# Binder design against phage tail tube protein gp19

The target is phage tail tube protein gp19 from Halobacteria, possibly a single domain of it.

Target sequence: MTAAGSDPYGAHRFRVRCDALPKLGLSEVRGLSVAVESPTRDESEPEPRRPDAGGRGRRRRKRSGPRPRPRPRSPSRRETSSPPLELRRGVTDDRSLWAWFRAWVDGETTPQDVRICLLDATGEPVRGWVCRAATPVRWTGPHLVADAAAVATESLELTHEGIDAVTDLDECAD

Starting minibinder, 75 residues: GYYVYVEPPPGVPYPYTVEFPNLDRTAEAPFLTADGERNVFTLEPLPDDRFRLTLRRNGEVVASEVVDVRALERR

This is the structural model for those sequences.
């Protein structure tokens, strides 16, 4: 028996939700990725000697003396980064991507969470992500060249504060 | 080539950039929208370094304006 979730057309279904956009179709989402930042210095740098073996209860103020070289702290959490999230679509008479960009430039909107949900062949969410506090950083309109046929597309790039996995798929409801 | 930044008339949702490689004859930039409508930008040379920029949708003119060559940016 062929599983319904193996439909090739269903593997490309997704839903994007945020307050700034109506329920509209997108042809592509890019930039849903997270990278761990590499340190710019060797993290194995030796620790300085301890200043005092019995220093509990006594404190040494650092009011004088040479300024020590900064040393890396052992982080409890690594730094991460993401590229801008890119929302792409074929041109229609819907102007919401352009309108969001313009409203942001004009100071009329605030950062918004963007939910991206992958759907199975029946249209039910199976995975999701939230890009937190997304804001527009670039709108790219159609670029056409004379004597070359094209399907016109536009895109909106969003910076954001990070990506969380959706743990309750009811958050991906239509 | 030469670039035209198009501010479309009312009813056209947002700006386009259209590149015309040659200005010495009428040139067309056809495109499809996602809903399958056929559109064509046409740039027609006029006397005195002017041009007629026209948008046709499904064969019908929906916008037309005359621009001076100074409105065209060279790449």
């Amino acid at each position: 028996m062929t599983a319904a979730g193996s439909d090739p057309y269903g593997a490309h279904r997704f839903r994007v939700r945020c307050d700034a956009l109506p329920k509209l179709g997108l042809s592509e989402v890019r930039g849903l990725s997270v990278a761990v930042e590499s340190p710019t210095r060797d993290e194995s740098e030796p620790e300085p000697r301890r200043p005092d073996a019995g220093g509990r209860g006594r404190r040494r103020r650092k009011r004088s003396g040479p300024r020590p070289r900064p040393r890396p702290r052992s982080p409890s959490r690594r730094e991460t980064s993401s590229p801008p999230l890119e929302l792409r679509r074929g041109v229609t008479d819907d102007r919401s991507l352009w309108a969001w960009f313009r409203a942001w430039v004009d100071g009329e909107t605030t950062p918004q969470d963007v939910r991206i949900c992958l759907l199975d062949a029946t249209g039910e969410p199976v995975r999701g992500w939230v890009c937190r506090a997304a804001t527009p950083v670039r709108w790219t309109g159609p670029h056409l060249v004379a004597d070359a046929a094209a399907v016109a597309t536009e895109s909106l790039e969003l910076t954001h504060e990070g990506i969380d996995a959706v743990t309750d798929l009811d958050e991906c409801a239509d | 080539g030469y670039y035209v930044y198009v501010e479309p008339p009312p009813g056209v949702p947002y700006p386009y950039t259209v590149e015309f490689p040659n200005l010495d004859r009428t040139a067309e930039a056809p495109f499809l929208t996602a809903d399958g409508e056929r559109n064509v930008f046409t740039l027609e040379p006029l006397p005195d370094d002017r041009f007629r920029l026209t948008l046709r949708r499904n064969g019908e003119v929906v916008a037309s304006e005359v621009v001076d060559v100074r409105a065209l940016e060279r790449r």

All structures and outcomes here are computed rather than measured, so the predicted effects on binding may be mistaken.

## Step 1: G1S/V18I/A27R

G1S/V18I/A27R ranks better than the starting binder and becomes the current lead. The start has no reliable placement on the target. Now the binder's Ile18, on strand 2, rests against target Leu144, and its Arg27, on strand 3, forms a salt bridge with target Asp147. Ser1 makes no lasting contact. A hydrophobic contact and a charge pair plausibly anchor the binder, though their contributions are not separated.

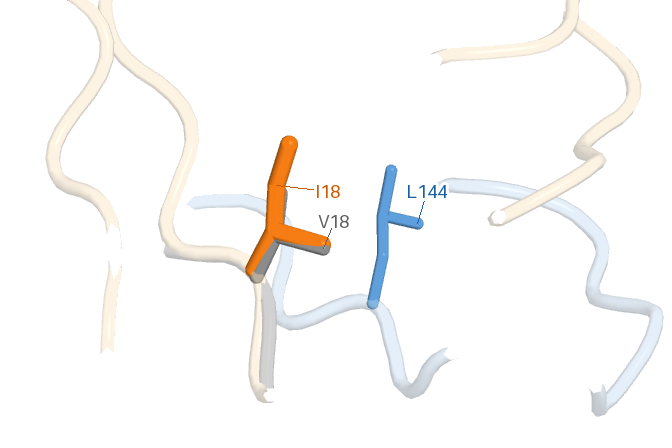
V18I beside target Leu144, with the old side chain gray, the new one orange and the target blue. Each close-up shows one of several predicted models, with close polar atoms joined by dashes; the text follows the consensus of the predictions, so the two can differ.

## Step 2: Y14M/P15Y/E28N/F41P

With Y14M/P15Y/E28N/F41P, the modelled interface deteriorates sharply and its arrangement becomes uncertain. In the lead, the binder's loop residues Tyr14 and Pro15 lie against target Trp98 and Trp139. Binder Glu28 pairs backbones with target Asp147, and binder Phe41 covers target Leu144. Reshaping the loop could spoil its fit, while proline could disrupt strand 4. The lead stays.

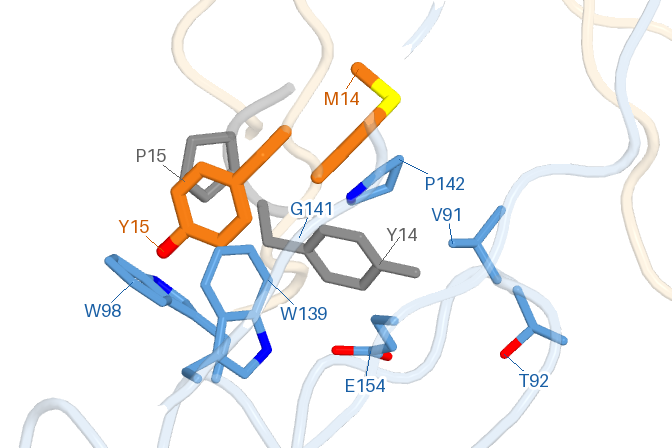
Y14M and P15Y laid onto the earlier pose, near target Val91, Trp98, Trp139 and Pro142.

## Step 3: Y14F/N22R/P30E

Y14F/N22R/P30E scores below the current lead and is dropped. No dependable pose remains. Phenylalanine keeps the ring of binder Tyr14 but lacks the hydroxyl for its hydrogen bond to target Glu154. Binder Pro30, which sits against target Ala149, gives way to a charge, and Asn22 has no steady partner to lose. The hydroxyl alone cannot be blamed.

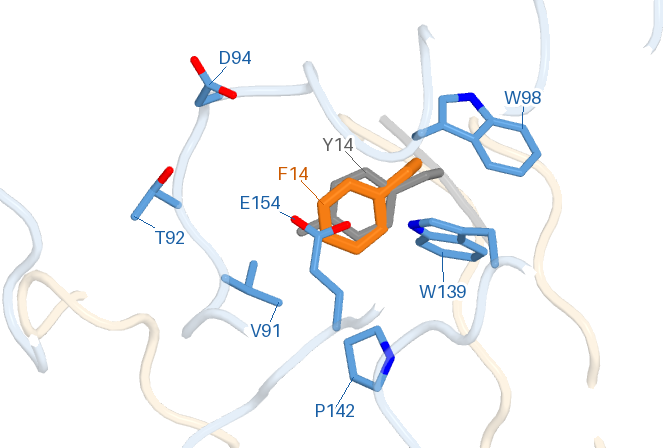
Y14F among target Val91, Trp98, Trp139, Pro142 and Glu154.

## Step 4: Y14H/A29V/L32P/R56T

The combination Y14H/A29V/L32P/R56T ranks far worse, leaving the lead unchanged. The binder again has no clear placement. Its Leu32 hydrogen-bonds through the backbone to target Ala150 and Ala152 in the lead, and proline lacks the amide hydrogen for such pairing. Histidine also makes binder position 14 more polar, and valine adds bulk at 29, beside the target. Binder Arg56 has no regular contact.

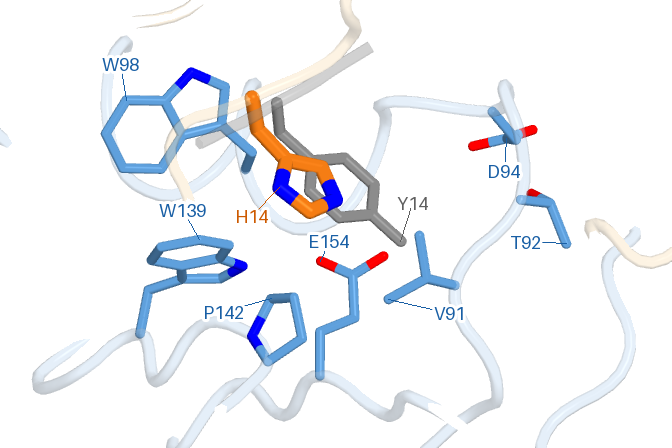
Y14H near target Val91, Trp98, Trp139, Pro142 and Glu154.

## Step 5: A29G

A29G alone scores far below the current lead and is discarded. The binder's Ala29, on strand 3, only grazes target residues Leu144 to Asp147, yet removing its methyl group leaves the pose unresolved. Such light contacts do not explain the loss. Glycine may loosen the strand or leave a small cavity.

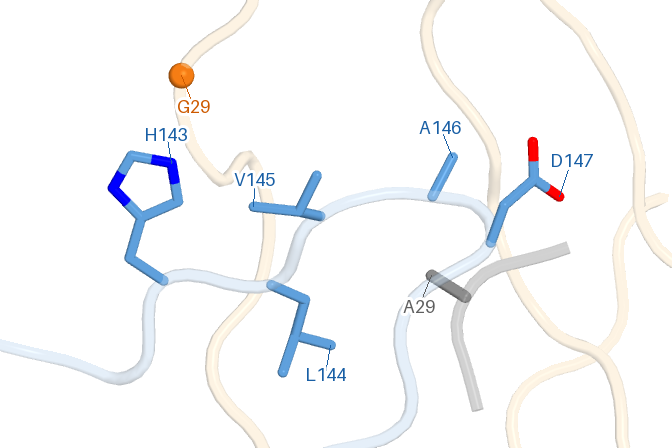
A29G laid onto the earlier pose, beside target His143 to Asp147.

## Step 6: P13N/L32T/E37H/L72F

The modelled interface improves with P13N/L32T/E37H/L72F, and this design becomes the current lead. Binder Asn13 touches target Asp93 and Arg95 more lightly than proline does. Binder Thr32 gives up leucine's contact with target Val151 but keeps the backbone bonds to Ala150 and Ala152. The binder's His37 and Phe72 have no steady partners.

The gains appear along binder strand 3: Arg27 meets target Ala146, Pro30 makes a backbone bond with target Ala150, and Phe31 leans on that same alanine. Threonine favors strands and may help this edge settle, but no replacement is tested separately.

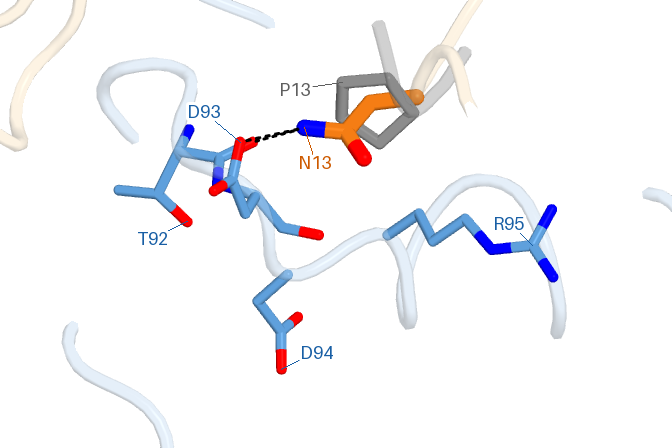
P13N beside target Thr92, Asp93, Asp94 and Arg95.

## Step 7: P9M/V12L/N39D/L55F

P9M/V12L/N39D/L55F ranks better, and all four replacements are carried forward. None of these binder positions holds a steady contact with the target before or after, and binder Tyr14 actually loses its contact with target Trp98. The interface contacts do not account for the gain, which may arise within the binder's own fold.

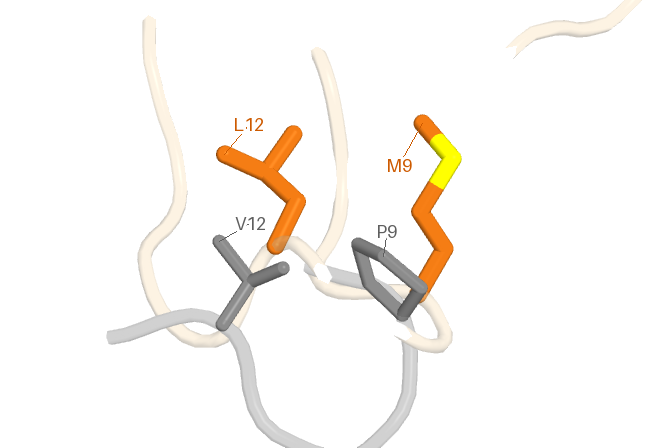
V12L and P9M, with no target residue close enough to be drawn.

## Step 8: F20Q/F31N/A34F

F20Q/F31N/A34F falls far below the current lead and is set aside. The model no longer settles on a pose. Polar amides replace two binder rings: Phe20, which covers target Ala146, and Phe31, which covers target Leu144 and Ala152. Meanwhile, a large ring replaces binder Ala34 against target Gly90. Lost hydrophobic packing and new crowding are both plausible causes.

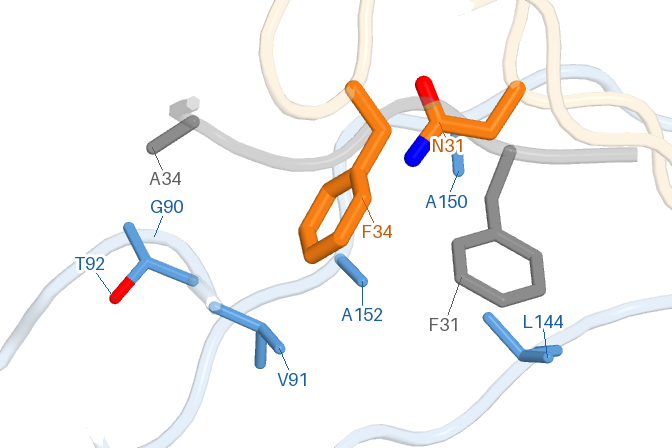
A34F and F31N laid onto the earlier pose, near target Gly90, Val91, Leu144 and Ala152.

## Step 9: N13D/T17M/E19I

After N13D/T17M/E19I, the design ranks far worse and the lead stands. Its placement is uncertain. In the lead, binder Thr17 and Glu19 pair backbones with target Pro142, Leu144 and Ala146, and Glu19 also hydrogen-bonds to target His143. An isoleucine side chain cannot make that last bond. Aspartate at binder position 13 may also be repelled by nearby target Asp93.

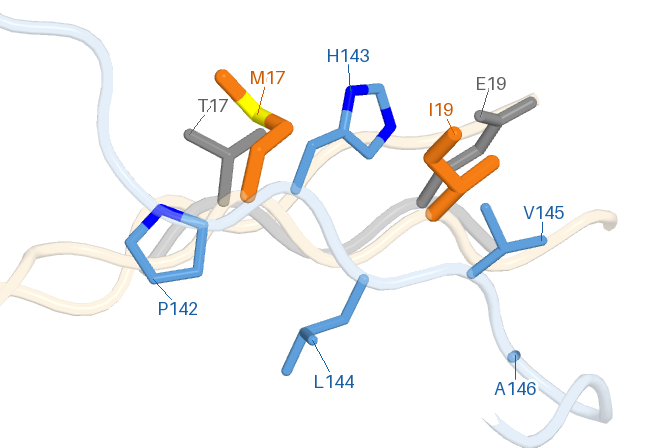
E19I and T17M laid onto the earlier pose, along target Pro142 to Ala146.

## Step 10: N13P/T17V/L23I/T32L

N13P/T17V/L23I/T32L scores below the current lead and is not kept. Binder Val17 and Leu32 preserve their backbone bonds, Pro13 rests on target Arg95, and Ile23 stays clear of the target. However, binder Arg27 loses target Ala146, and binder Pro30 loses target Ala148 and Ala149. Two of these replacements reverse part of step 6, which suggests, without proving, that Asn13 or Thr32 helps seat strand 3.

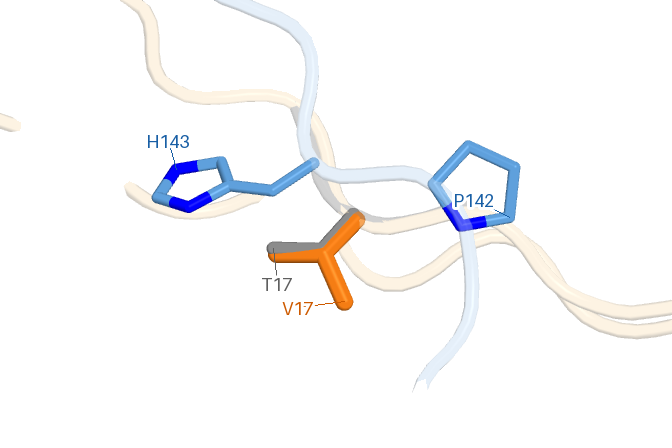
T17V beside target Pro142 and His143.

## Step 11: A34P

The single replacement A34P makes the modelled interface deteriorate greatly, so alanine stays. Binder Ala34 lies on target Gly90 and makes a backbone hydrogen bond with target Val91. Proline keeps the Gly90 contact and reaches target Thr92, but that bond disappears, as does the one from binder Asp35 to the backbone of target Asp93. Binder Pro30 also loses target Ala148, while Thr17 gains target His143. The added contacts apparently cannot compensate for broken backbone pairing.

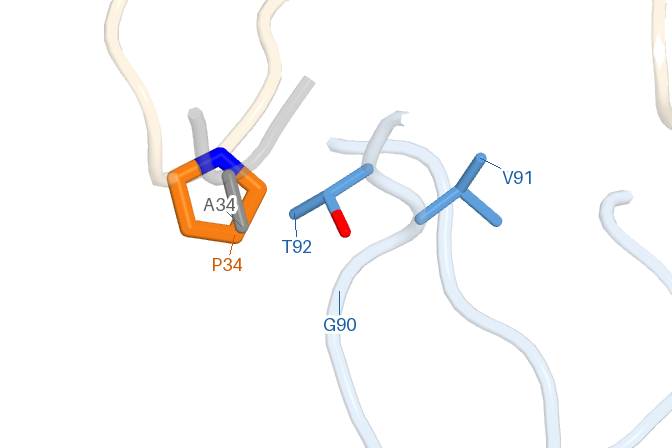
A34P against target Gly90, Val91 and Thr92.

## Step 12: E19Q

E19Q ranks about level with the current lead, which keeps glutamate. Binder Gln19 reproduces the hydrogen bond to target His143, the backbone pairing with Leu144 and Ala146, and the packing against Val145. The negative charge therefore seems dispensable when length and hydrogen-bonding ability are preserved.

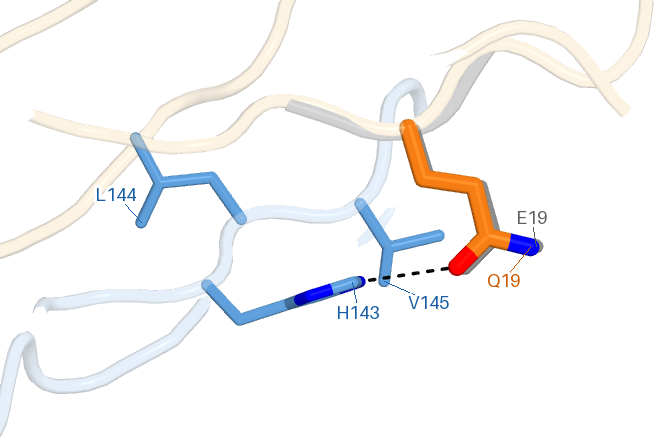
E19Q beside target His143, Leu144 and Val145.

## Step 13: N13P/R27S/H37D

N13P/R27S/H37D ranks worse and goes no further. Binder Ser27 only brushes target Ala146 and Asp147, with no salt bridge, and binder Pro30 loses target Ala148. Binder Asp37 lacks histidine's faint contact with target Asp93. In the binder's loop, Pro13 presses on target Asp93 and Arg95, and Tyr14 regains target Trp98. The missing charge pair may outweigh those gains.

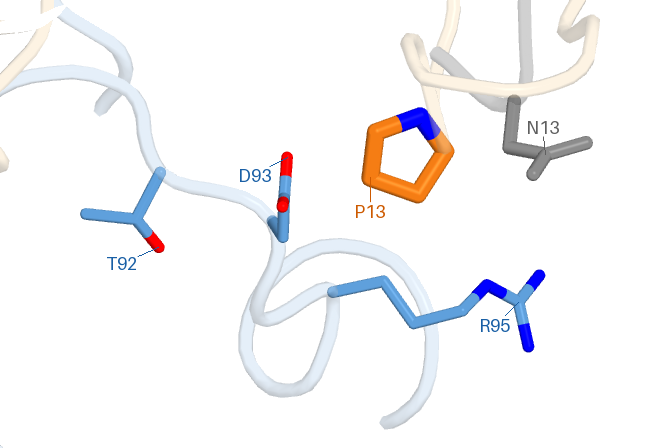
N13P near target Thr92, Asp93 and Arg95.

## Step 14: Y16K/I18M/E19K/P30N

Y16K/I18M/E19K/P30N scores far below the current lead and is rejected. No reliable pose is found. Lysine puts a charge where binder Tyr16 covers target Pro142 and Leu144, and another replaces Glu19 beside target His143. Methionine removes the strand-favoring branch of binder Ile18, while asparagine replaces the ring of binder Pro30 against target Ala148 and Ala149. Any of these could unsettle the paired strands.

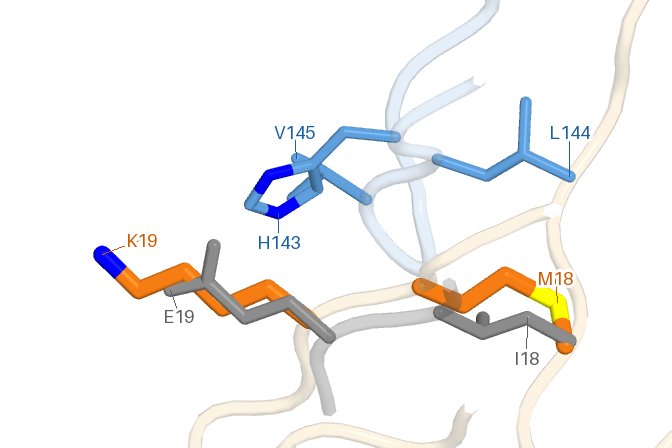
E19K and I18M laid onto the earlier pose, beside target His143, Leu144 and Val145.

## Step 15: A29W

With A29W, the design ranks far worse, and the lead retains alanine. Binder Trp29 packs against target Leu144, Val145 and Ala146, which alanine only skims, but binder Phe20 loses its contact with Ala146. The large ring probably displaces its neighbor. Since glycine also fares badly, this position seems to need a small side chain that still supports the strand.

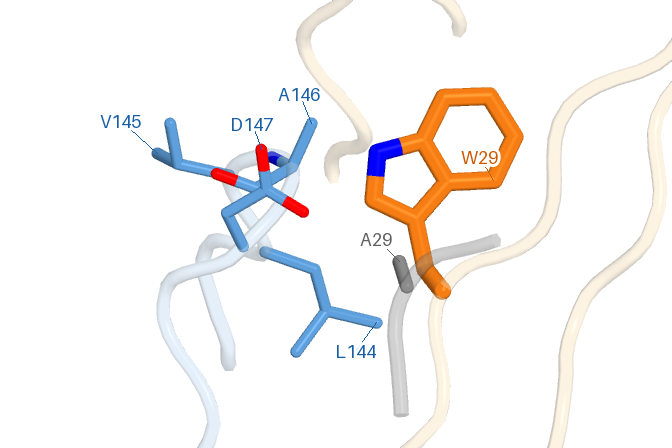
A29W against target Leu144, Val145, Ala146 and Asp147.

## Step 16: P15V/R27N/A29P/T32I

The modelled interface deteriorates severely under P15V/R27N/A29P/T32I, and the lead is unchanged. The binder has no trustworthy placement. Valine replaces its Pro15 against target Trp98 and Trp139, asparagine removes the charge facing target Asp147, and proline enters strand 3 at the sensitive position 29. Isoleucine at 32 could in principle keep the backbone pairing. The causes cannot be separated.

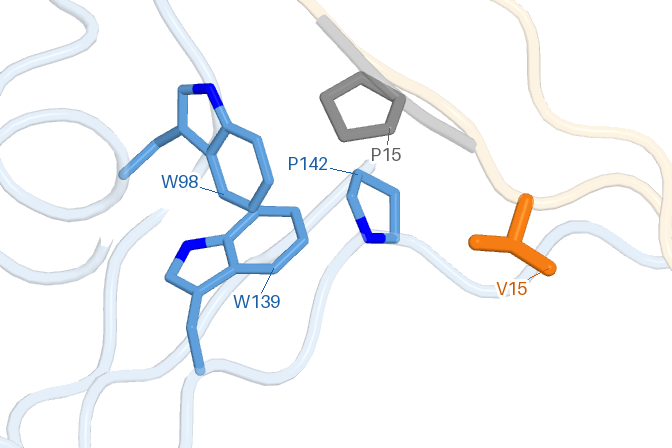
P15V laid onto the earlier pose, near target Trp98, Trp139 and Pro142.

## Step 17: R27N

R27N by itself scores below the current lead, so arginine remains. Binder Asn27 loses the salt bridge to target Asp147 and hardly reaches target Ala146. Binder Pro30 also loses its packing on target Ala148 and its backbone bond to Ala150. Arginine's length and charge appear to hold this stretch in place, in keeping with the serine variant. The drop is smaller than in step 16, implicating the other replacements there.

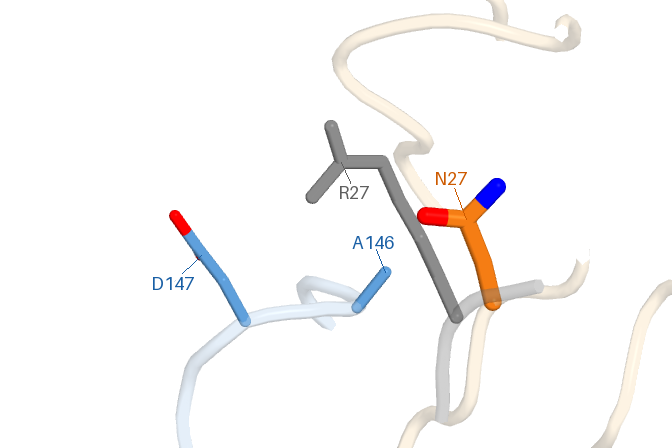
R27N beside target Ala146 and Asp147.

## Step 18: Y16L

Y16L ranks better and becomes the current lead. Binder Leu16, on strand 2, covers target Pro142 and Leu144 as tyrosine does. The neighboring binder loop changes partners: Asn13 gains a hydrogen bond to the backbone of target Asp93, while Tyr14 loses its contacts with target Arg95 and Glu154, including the hydrogen bond. The smaller hydrophobic side chain may let the loop settle more favorably, and the Glu154 bond is evidently not essential here.

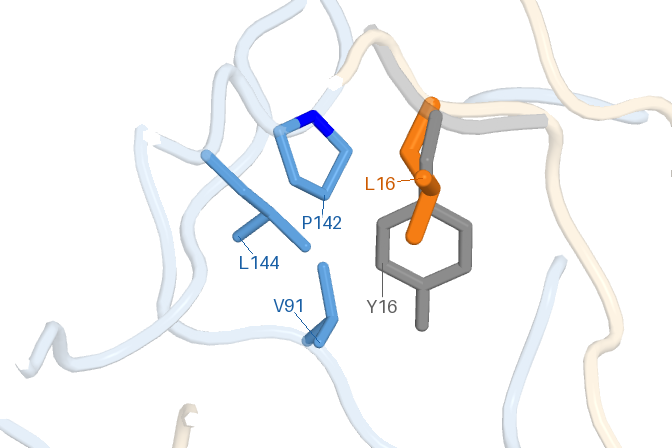
Y16L near target Val91, Pro142 and Leu144.

## The final design

The design from step 18 is the best overall, carrying the replacements from steps 1, 6, 7 and 18. It ranks far better than the start and has a confidently predicted interface.

Final sequence: SYYVYVEPMPGLNYPLTIEFPNLDRTREAPFTTADGHRDVFTLEPLPDDRFRLTFRRNGEVVASEVVDVRAFERR

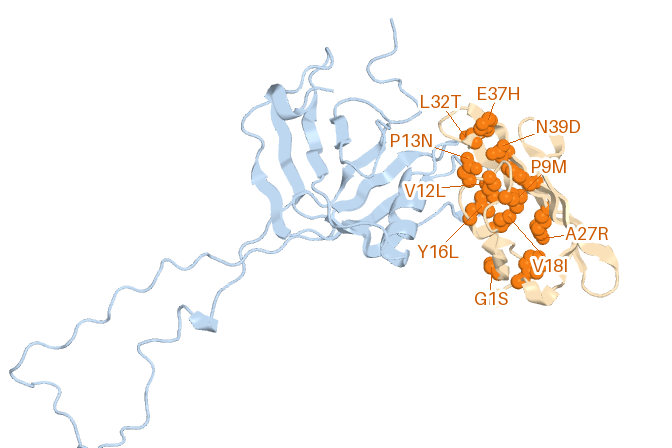
The final complex, with the target pale blue, the binder pale orange and side chains that differ from the start as orange spheres.

## What this target wants from a binder

The predictions favor backbone pairing along target residues Pro142 to Ala152. Binder positions 17 and 19 pair with the first part, and 28, 30 and 32 with the second, while Ala34 bonds to target Val91.

Hydrophobic side chains accompany this pairing. Binder Leu16, Ile18, Phe31 and Phe41 gather around target Leu144, Phe20 covers target Ala146, and Tyr14 and Pro15 meet the patch around target Trp139. Of these, only the preference for leucine over tyrosine at 16 is isolated.

Among polar contacts, the models favor arginine at binder position 27 opposite target Asp147, and glutamate or glutamine at 19 beside target His143. Target Asp93 takes a salt bridge from binder Arg57 and backbone hydrogen bonds from Asn13 and Asp35, although Asp35 also brings a like charge close.

The predictions argue most clearly against glycine or tryptophan at binder position 29, proline at 34 and a short neutral residue at 27. Combined replacements also caution against polar groups in the hydrophobic cluster and new prolines in the strands. Extra contact is not favored when it costs backbone bonds or a neighbor's packing.